# Side-chain swaps in a nanobody against a DUF4426 protein

The target is a DUF4426 domain-containing protein from Gammaproteobacteria.

Target sequence: MNPAPVTRKLAGVMLALVLCQFGQAEQSVEVGGYTVHYSVVPSTFLQPSVAARHNIVRANNRAVITIAARHERSMKPPSQISGSFTNLLSQKIALEFKQIVEGDARYFIAAFLYTSEEPLTFRIQLHLADGPKSVTFKQAVYAL

Starting nanobody, numbered sequentially along the chain: EVQLVESGGGLVQAGGSLRLSCVASGIDVEETMMAWYRQPPGNERDWVATIFDALTYYADSVKGRFTVSRDNAKNTLYLQMNSLEPEDTATYYCWDSEGNIWGQGTLVTVSS

Computed backbone of the complex, before any changes:
């Protein structure tokens, strides 16, 4: 198995768990020559050691969004990220991302509170080599 | 409602300087990712510079000549443009990530 560093770490914790339950649990979109992989899972899906290492609270009312962006020909990761989501009541909640480095894996993670299984509309801004790019997707947090 | 109003454009000779301003309302410039873009005549809109959380990023074509900054008390984003070249001629736009909105633009013309 020859995974990219970010894919291996994400796959070792997040993708392995998600792939075992859903073939489509990890989603992706193409933007600015990058493939942006995202997942939105309950915080209790994280291994306790990973959550503790990164100060992520595991609780039934908390979820995490994970973002990894890869370019086929470039090793440059996104230099910055920001984002938010809106719920069905049009309430906008900002996401506080932090970069996670685990061995060779580099990805962004944000924890947030949620109270229902309603679809959320995520708006993510990634700072790529040619400036910020917008990625929008709809995703619900489901128990796996 | 988010509004962005650019100003400070004009005609300037090559080698000259200009300072652009973008006054924002409905958002805090301190708490959002903000950027300058430019659209040369007959061309696509190009990224110029970004500021977020005290970090700044520049397109290679302007690095060392342009400086993005902000004044949080005035809720204003700035672009200081030095050593201007004719290829810097464009309409300059302010953008913010929260509203995903553009200002009306301010025209910069650099003559040789």
């Amino acid at each position: 198995m020859n995974p990219a560093p970010v894919t291996r770490k994400l796959a070792g914790v997040m993708l392995a768990l998600v792939l075992c339950q859903f073939g489509q649990a990890e989603q992706s979109v193409e933007v600015g020559g990058y493939t942006v992989h995202y997942s939105v899972v309950p915080s209790t899906f994280l291994q306790p050691s990973v959550a503790a290492r990164h100060n992520i609270v595991r609780a039934n009312n908390r979820a995490v969004i994970t973002i990894a962006a890869r370019h086929e020909r470039s090793m440059k990761p996104p230099s910055q990220i920001s984002g938010s989501f809106t719920n069905l009541l049009s309430q906008k909640i900002a996401l506080e991302f932090k970069q996670i480095v685990e061995g060779d894996a580099r990805y962004f993670i944000a924890a947030f509170l949620y109270t229902s299984e309603e679809p959320l509309t995520f708006r993510i801004q990634l700072h790529l080599a040619d400036g910020p790019k917008s990625v929008t997707f709809k995703q619900a947090v489901y128990a796996l | 409602e988010v509004q962005l109003v650019e100003s400070g454009g004009g005609l300037v000779q090559a080698g000259g300087s200009l300072r652009l301003s973008c006054v924002a309302s409905g958002i805090d410039v301190e708490e959002t990712m903000m950027a300058w873009y430019r659209q040369p005549p007959g061309n696509e809109r190009d990224w110029v510079a970004t500021i977020f959380d005290a970090l700044t990023y520049y397109a290679d074509s302007v690095k060392g000549r342009f400086t993005v900054s902000r004044d949080n008390a005035k809720n204003t984003l700035y672009l200081q443009m030095n050593s201007l070249e004719p290829e810097d001629t464009a309409t300059y736009y302010c953008w913010d990530s929260e509203g995903n909105i553009w200002g009306q633009g301010t025209l910069v013309t650099v003559s040789s």

Every structure here, and every verdict on whether binding rises or falls, is computed rather than measured.

## M33Q

Problem: Is binding lost with M33Q, in the binder's CDR1?

Solution: Yes, predicted binding declines sharply against the reference, meaning the best design so far. Met33 rests against the target's Gln80, whereas the mutant cannot be placed reliably. Glutamine is similar in length, so its polarity may be the trouble.

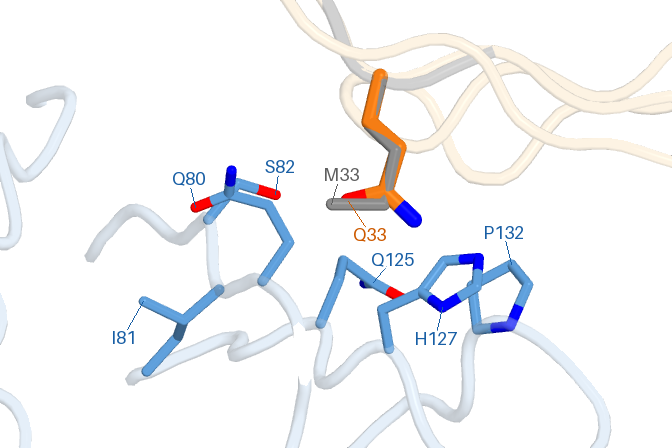
M33Q overlaid on the earlier pose, with the old side chain gray, the new one orange, and target residues including Gln80 blue. Dashes in these pictures mark polar contacts in a single prediction; the discussion ignores those that don't recur across predictions.

## W95M

Problem: Does W95M, in CDR3, make this a weaker binder?

Solution: Yes, a much weaker one is predicted. Trp95 lies against the target's Pro132, and with methionine no dependable pose emerges. A flexible chain probably cannot replace a broad aromatic face against the proline ring.

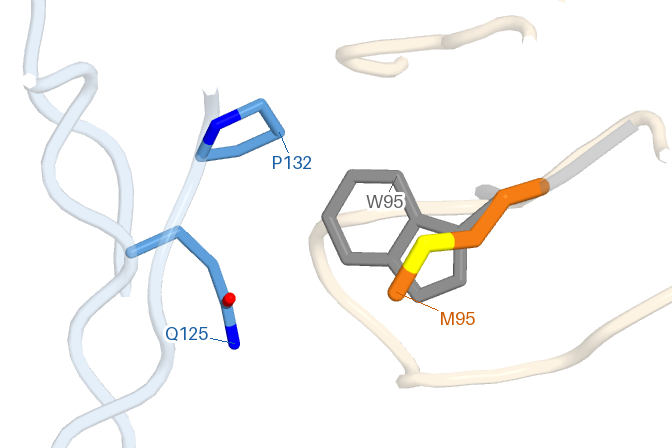
W95M overlaid on the earlier pose, beside target Gln125 and Pro132.

## M33L+S97H

Problem: How does M33L+S97H alter recognition of the target?

Solution: Modelled recognition worsens greatly. In the reference, Met33 meets target Gln80 and CDR3's Ser97 meets target Gln125. The mutant's placement is uncertain, and the effects of the branched leucine and the bulkier histidine cannot be separated.

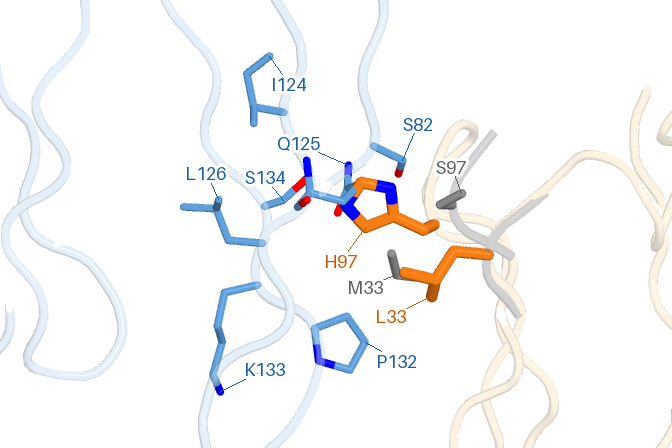
M33L+S97H overlaid on the earlier pose, near target Ser82, Gln125 and Pro132.

## Y57V

Problem: Does Y57V, in CDR2, enhance binding?

Solution: No, it reduces predicted binding. Tyr57 leans on the target's His127, while the valine mutant has no convincing pose. Valine may be too short to stand in for the ring.

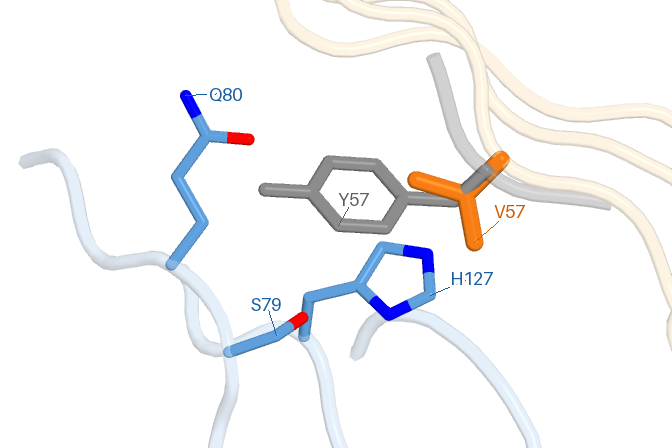
Y57V with target Ser79, Gln80 and His127.

## D53N

Problem: Does the D53N mutant bind less or more avidly than the reference?

Solution: More avidly, by prediction. The swap removes a negative charge from CDR2, but neither Asp53 nor Asn53 touches the target consistently, so contacts do not explain the gain. D53N is carried forward.

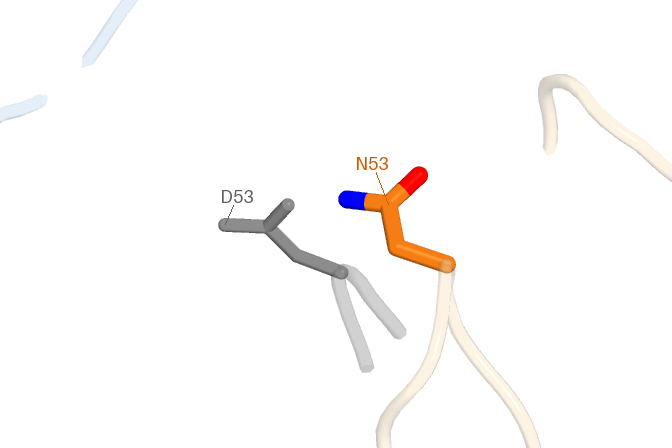
D53N, with no target residue near enough to draw.

## Y57R

Problem: Is binding lost with Y57R?

Solution: Yes, computed binding declines. Arg57 keeps tyrosine's contact with target His127 and adds a hydrogen bond to target Gln80, but the binder's Phe52 loses its packing on that glutamine. The new bond apparently does not repay the lost aromatic packing.

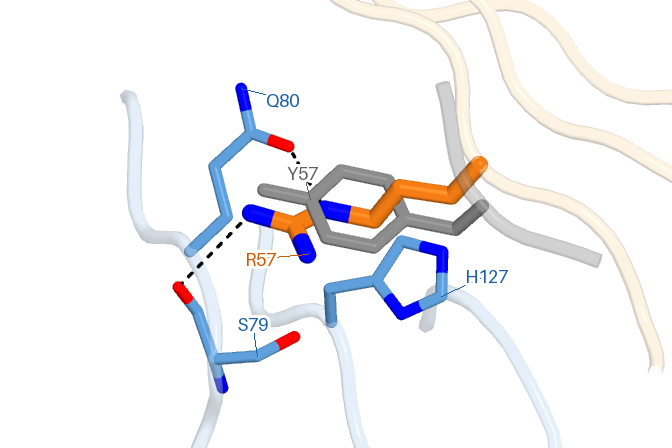
Y57R with target Ser79, Gln80 and His127.

## S97E

Problem: Might S97E make the nanobody a weaker binder?

Solution: Yes, far weaker in the model. Ser97 packs against target Gln125 and bonds to it through the backbone. Glu97 instead forms a salt bridge with target Arg123, and the binder shifts. CDR2 gains contacts with target Ser84, Lys92 and Ala94, while the framework's Ala35, Tyr37 and Trp47 lose contacts with the target's Asp130 to Pro132 stretch. The salt bridge seems to come at the price of good seating.

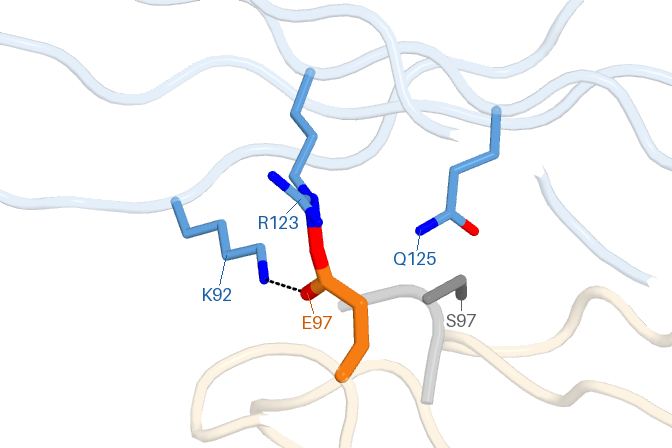
S97E with target Lys92, Arg123 and Gln125.

## T50N

Problem: How does T50N, in CDR2, change recognition?

Solution: Predicted recognition is much worse. Thr50 both packs against and hydrogen-bonds to the target's His127, and the mutant finds no reliable pose. Asparagine can also hydrogen-bond, so threonine's compact shape and methyl group probably matter.

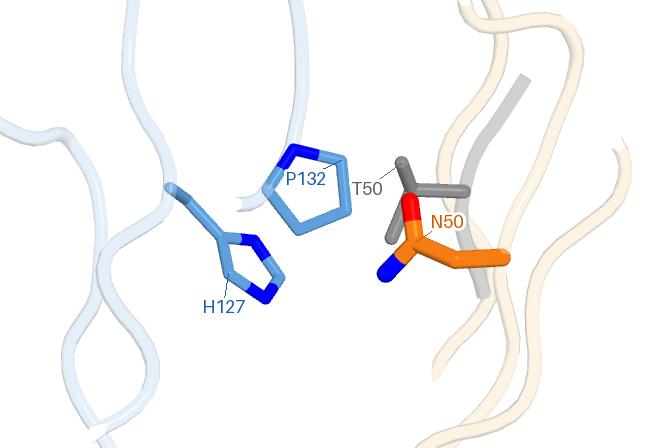
T50N with target His127 and Pro132.

## M33Q+N100R

Problem: Does M33Q+N100R enhance binding?

Solution: No, it greatly reduces expected binding. In the current reference, Met33 touches target Gln125 and Pro132, and CDR3's Asn100 touches target Ser134. The mutant cannot be positioned with confidence. M33Q alone is already damaging in the starting design, so we learn little about Arg100.

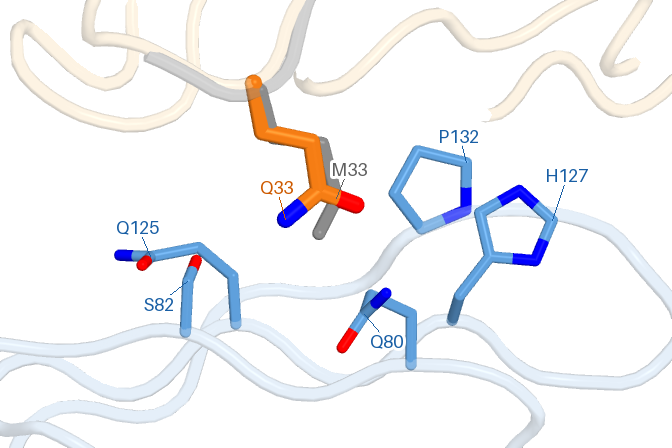
M33Q overlaid on the earlier pose, near target Gln80, Gln125 and Pro132.

## E98W

Problem: Would you expect E98W, in CDR3, to bind less or more avidly than the reference?

Solution: More avidly, the model predicts. Glu98 packs against target Lys92 and forms a salt bridge with it. Trp98 gives up the charge pair, makes a backbone hydrogen bond to that lysine, and spreads across target Lys92, Ile93 and Ala94. Covering more of this strand plausibly outweighs the salt bridge.

Elsewhere, Tyr57 gains target Ser79 and Trp95 gains target Gln125, while the binder's Met33, Ala35 and Asn100 give up some packing. E98W joins D53N in the reference.

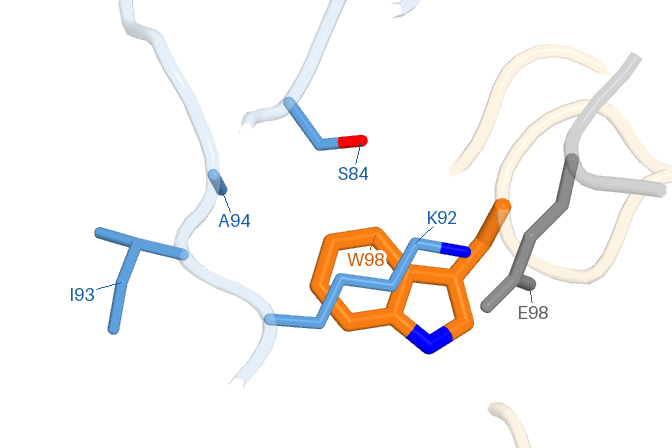
E98W with target Ser84, Lys92, Ile93 and Ala94.

## S97Y+N100P

Problem: Is binding lost with S97Y+N100P?

Solution: Yes, predicted binding falls steeply. In the reference, Ser97 and Asn100 both hydrogen-bond to target Arg123, the serine through its backbone. The mutant has no trustworthy pose. Tyrosine may crowd the interface and proline may distort CDR3, but neither is tested alone.

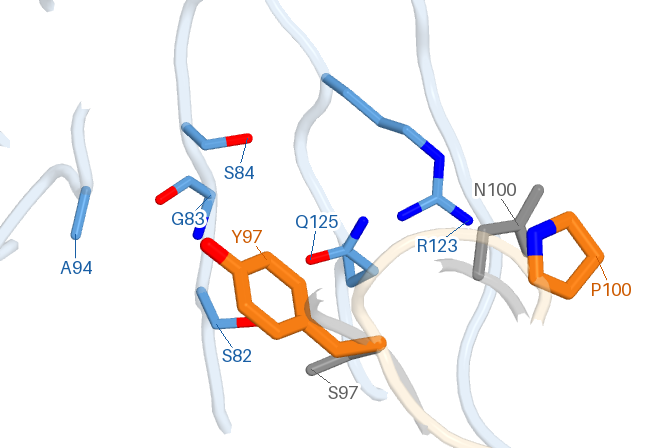
S97Y+N100P overlaid on the earlier pose, near target Ser82, Arg123 and Gln125.

## F52L

Problem: Can you tell whether F52L, in CDR2, weakens the binder?

Solution: Yes, it is predicted to be much weaker. Phe52 sits against target Gln80 and Ser82, which Leu52 only grazes. Despite new backbone bonds from CDR3, Trp98 loses its bond to target Lys92, and the binder's Tyr57 and Trp95 lose some packing. The ring's reach seems to steady the wider interface.

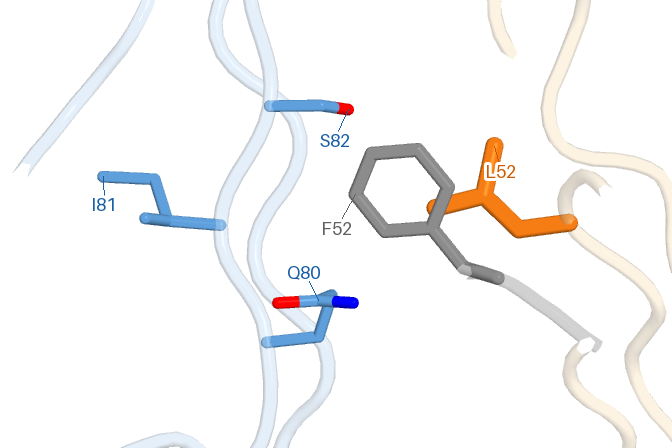
F52L with target Gln80, Ile81 and Ser82.

## M33H

Problem: What does M33H do to recognition?

Solution: Computed recognition worsens severely. Met33 now nestles among target Gln80, His127 and Pro132, and histidine leaves the pose unresolved. As with glutamine, a more polar group appears to be a poor substitute for a pliable, nonpolar chain.

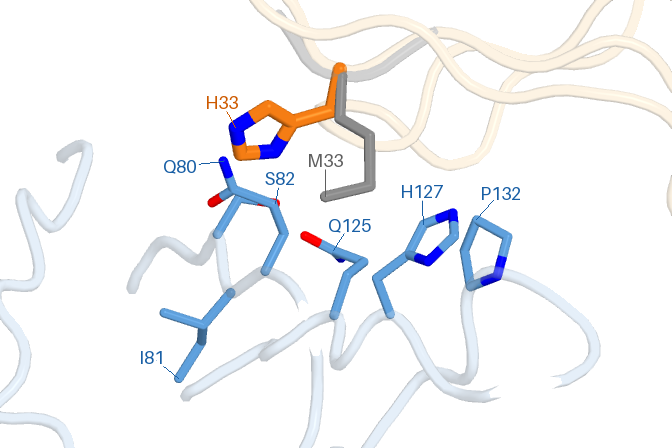
M33H overlaid on the earlier pose, near target Gln80, His127 and Pro132.

## Y57I

Problem: Does the Y57I mutant enhance binding?

Solution: No, it strongly reduces modelled binding. Tyr57 spans target Ser79, Gln80 and His127, but Ile57 reaches only the histidine. Some packing is gained elsewhere, yet Trp98 loses its bond to target Lys92 and its contact with target Ala94. Taken with valine and arginine, this suggests that neither greasiness nor length replaces the ring.

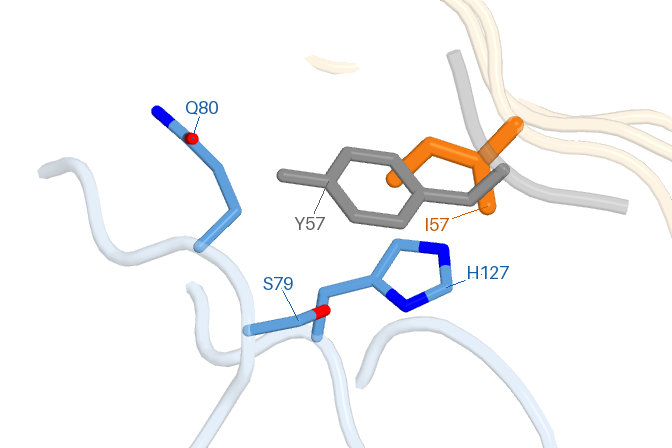
Y57I with target Ser79, Gln80 and His127.

## L55E+N100E

Problem: Does L55E+N100E bind less or more avidly than the reference?

Solution: More avidly, according to the prediction. Binder position 55, in CDR2, only brushes target Gln80 with either side chain. Where Asn100 hydrogen-bonds to target Arg123, Glu100 forms a salt bridge with it and hydrogen-bonds to target Gln125 and Ser134. Asn53 also gains a bond to target Gln80, and the Ser97 backbone bonds to target Gln125. The contacts point toward Glu100, but neither swap is isolated. Both are kept.

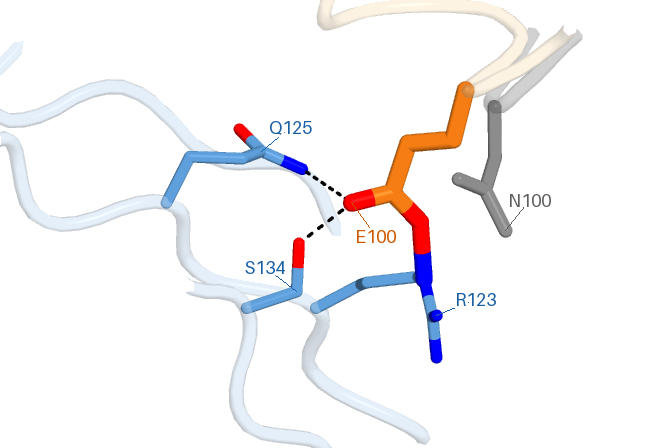
N100E with target Arg123, Gln125 and Ser134.

## D53N+L55E+E98W+N100E

The overall best design carries these four swaps. Its interface is confidently modelled, and it is predicted to bind far better than the start.

Final sequence: EVQLVESGGGLVQAGGSLRLSCVASGIDVEETMMAWYRQPPGNERDWVATIFNAETYYADSVKGRFTVSRDNAKNTLYLQMNSLEPEDTATYYCWDSWGEIWGQGTLVTVSS

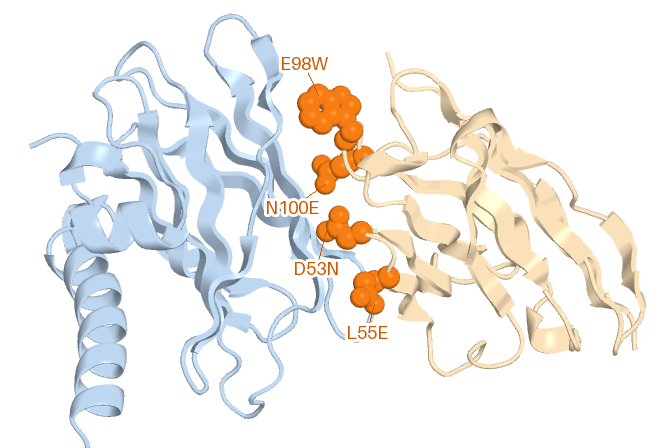
The final complex, with the target pale blue, the binder pale orange and the side chains of D53N+L55E+E98W+N100E as orange spheres.

## What this target wants from a binder

The predictions favor aromatic side chains laid across the target's strands: Phe52 on target Gln80 and Ser82, Tyr57 on target Ser79, Gln80 and His127, Trp95 on target Gln125 and Pro132, and Trp98 along target Lys92 to Ala94. The framework's Trp47, never swapped, covers target His127 and Asp130 to Pro132.

Among those rings, they favor a flexible, nonpolar Met33, a compact Thr50 bonded to target His127, and a small Ser97 against target Gln125. Neutral asparagine is preferred to aspartate at binder position 53. Glu100 suits the target's Arg123, though it is tested only together with Glu55.

The predictions argue against replacing the binder's rings at 52, 57 or 95 with nonaromatic chains, putting polar residues at 33, or enlarging 50 or 97. They also warn against adding a salt bridge or hydrogen bond at the expense of the packing that seats the binder.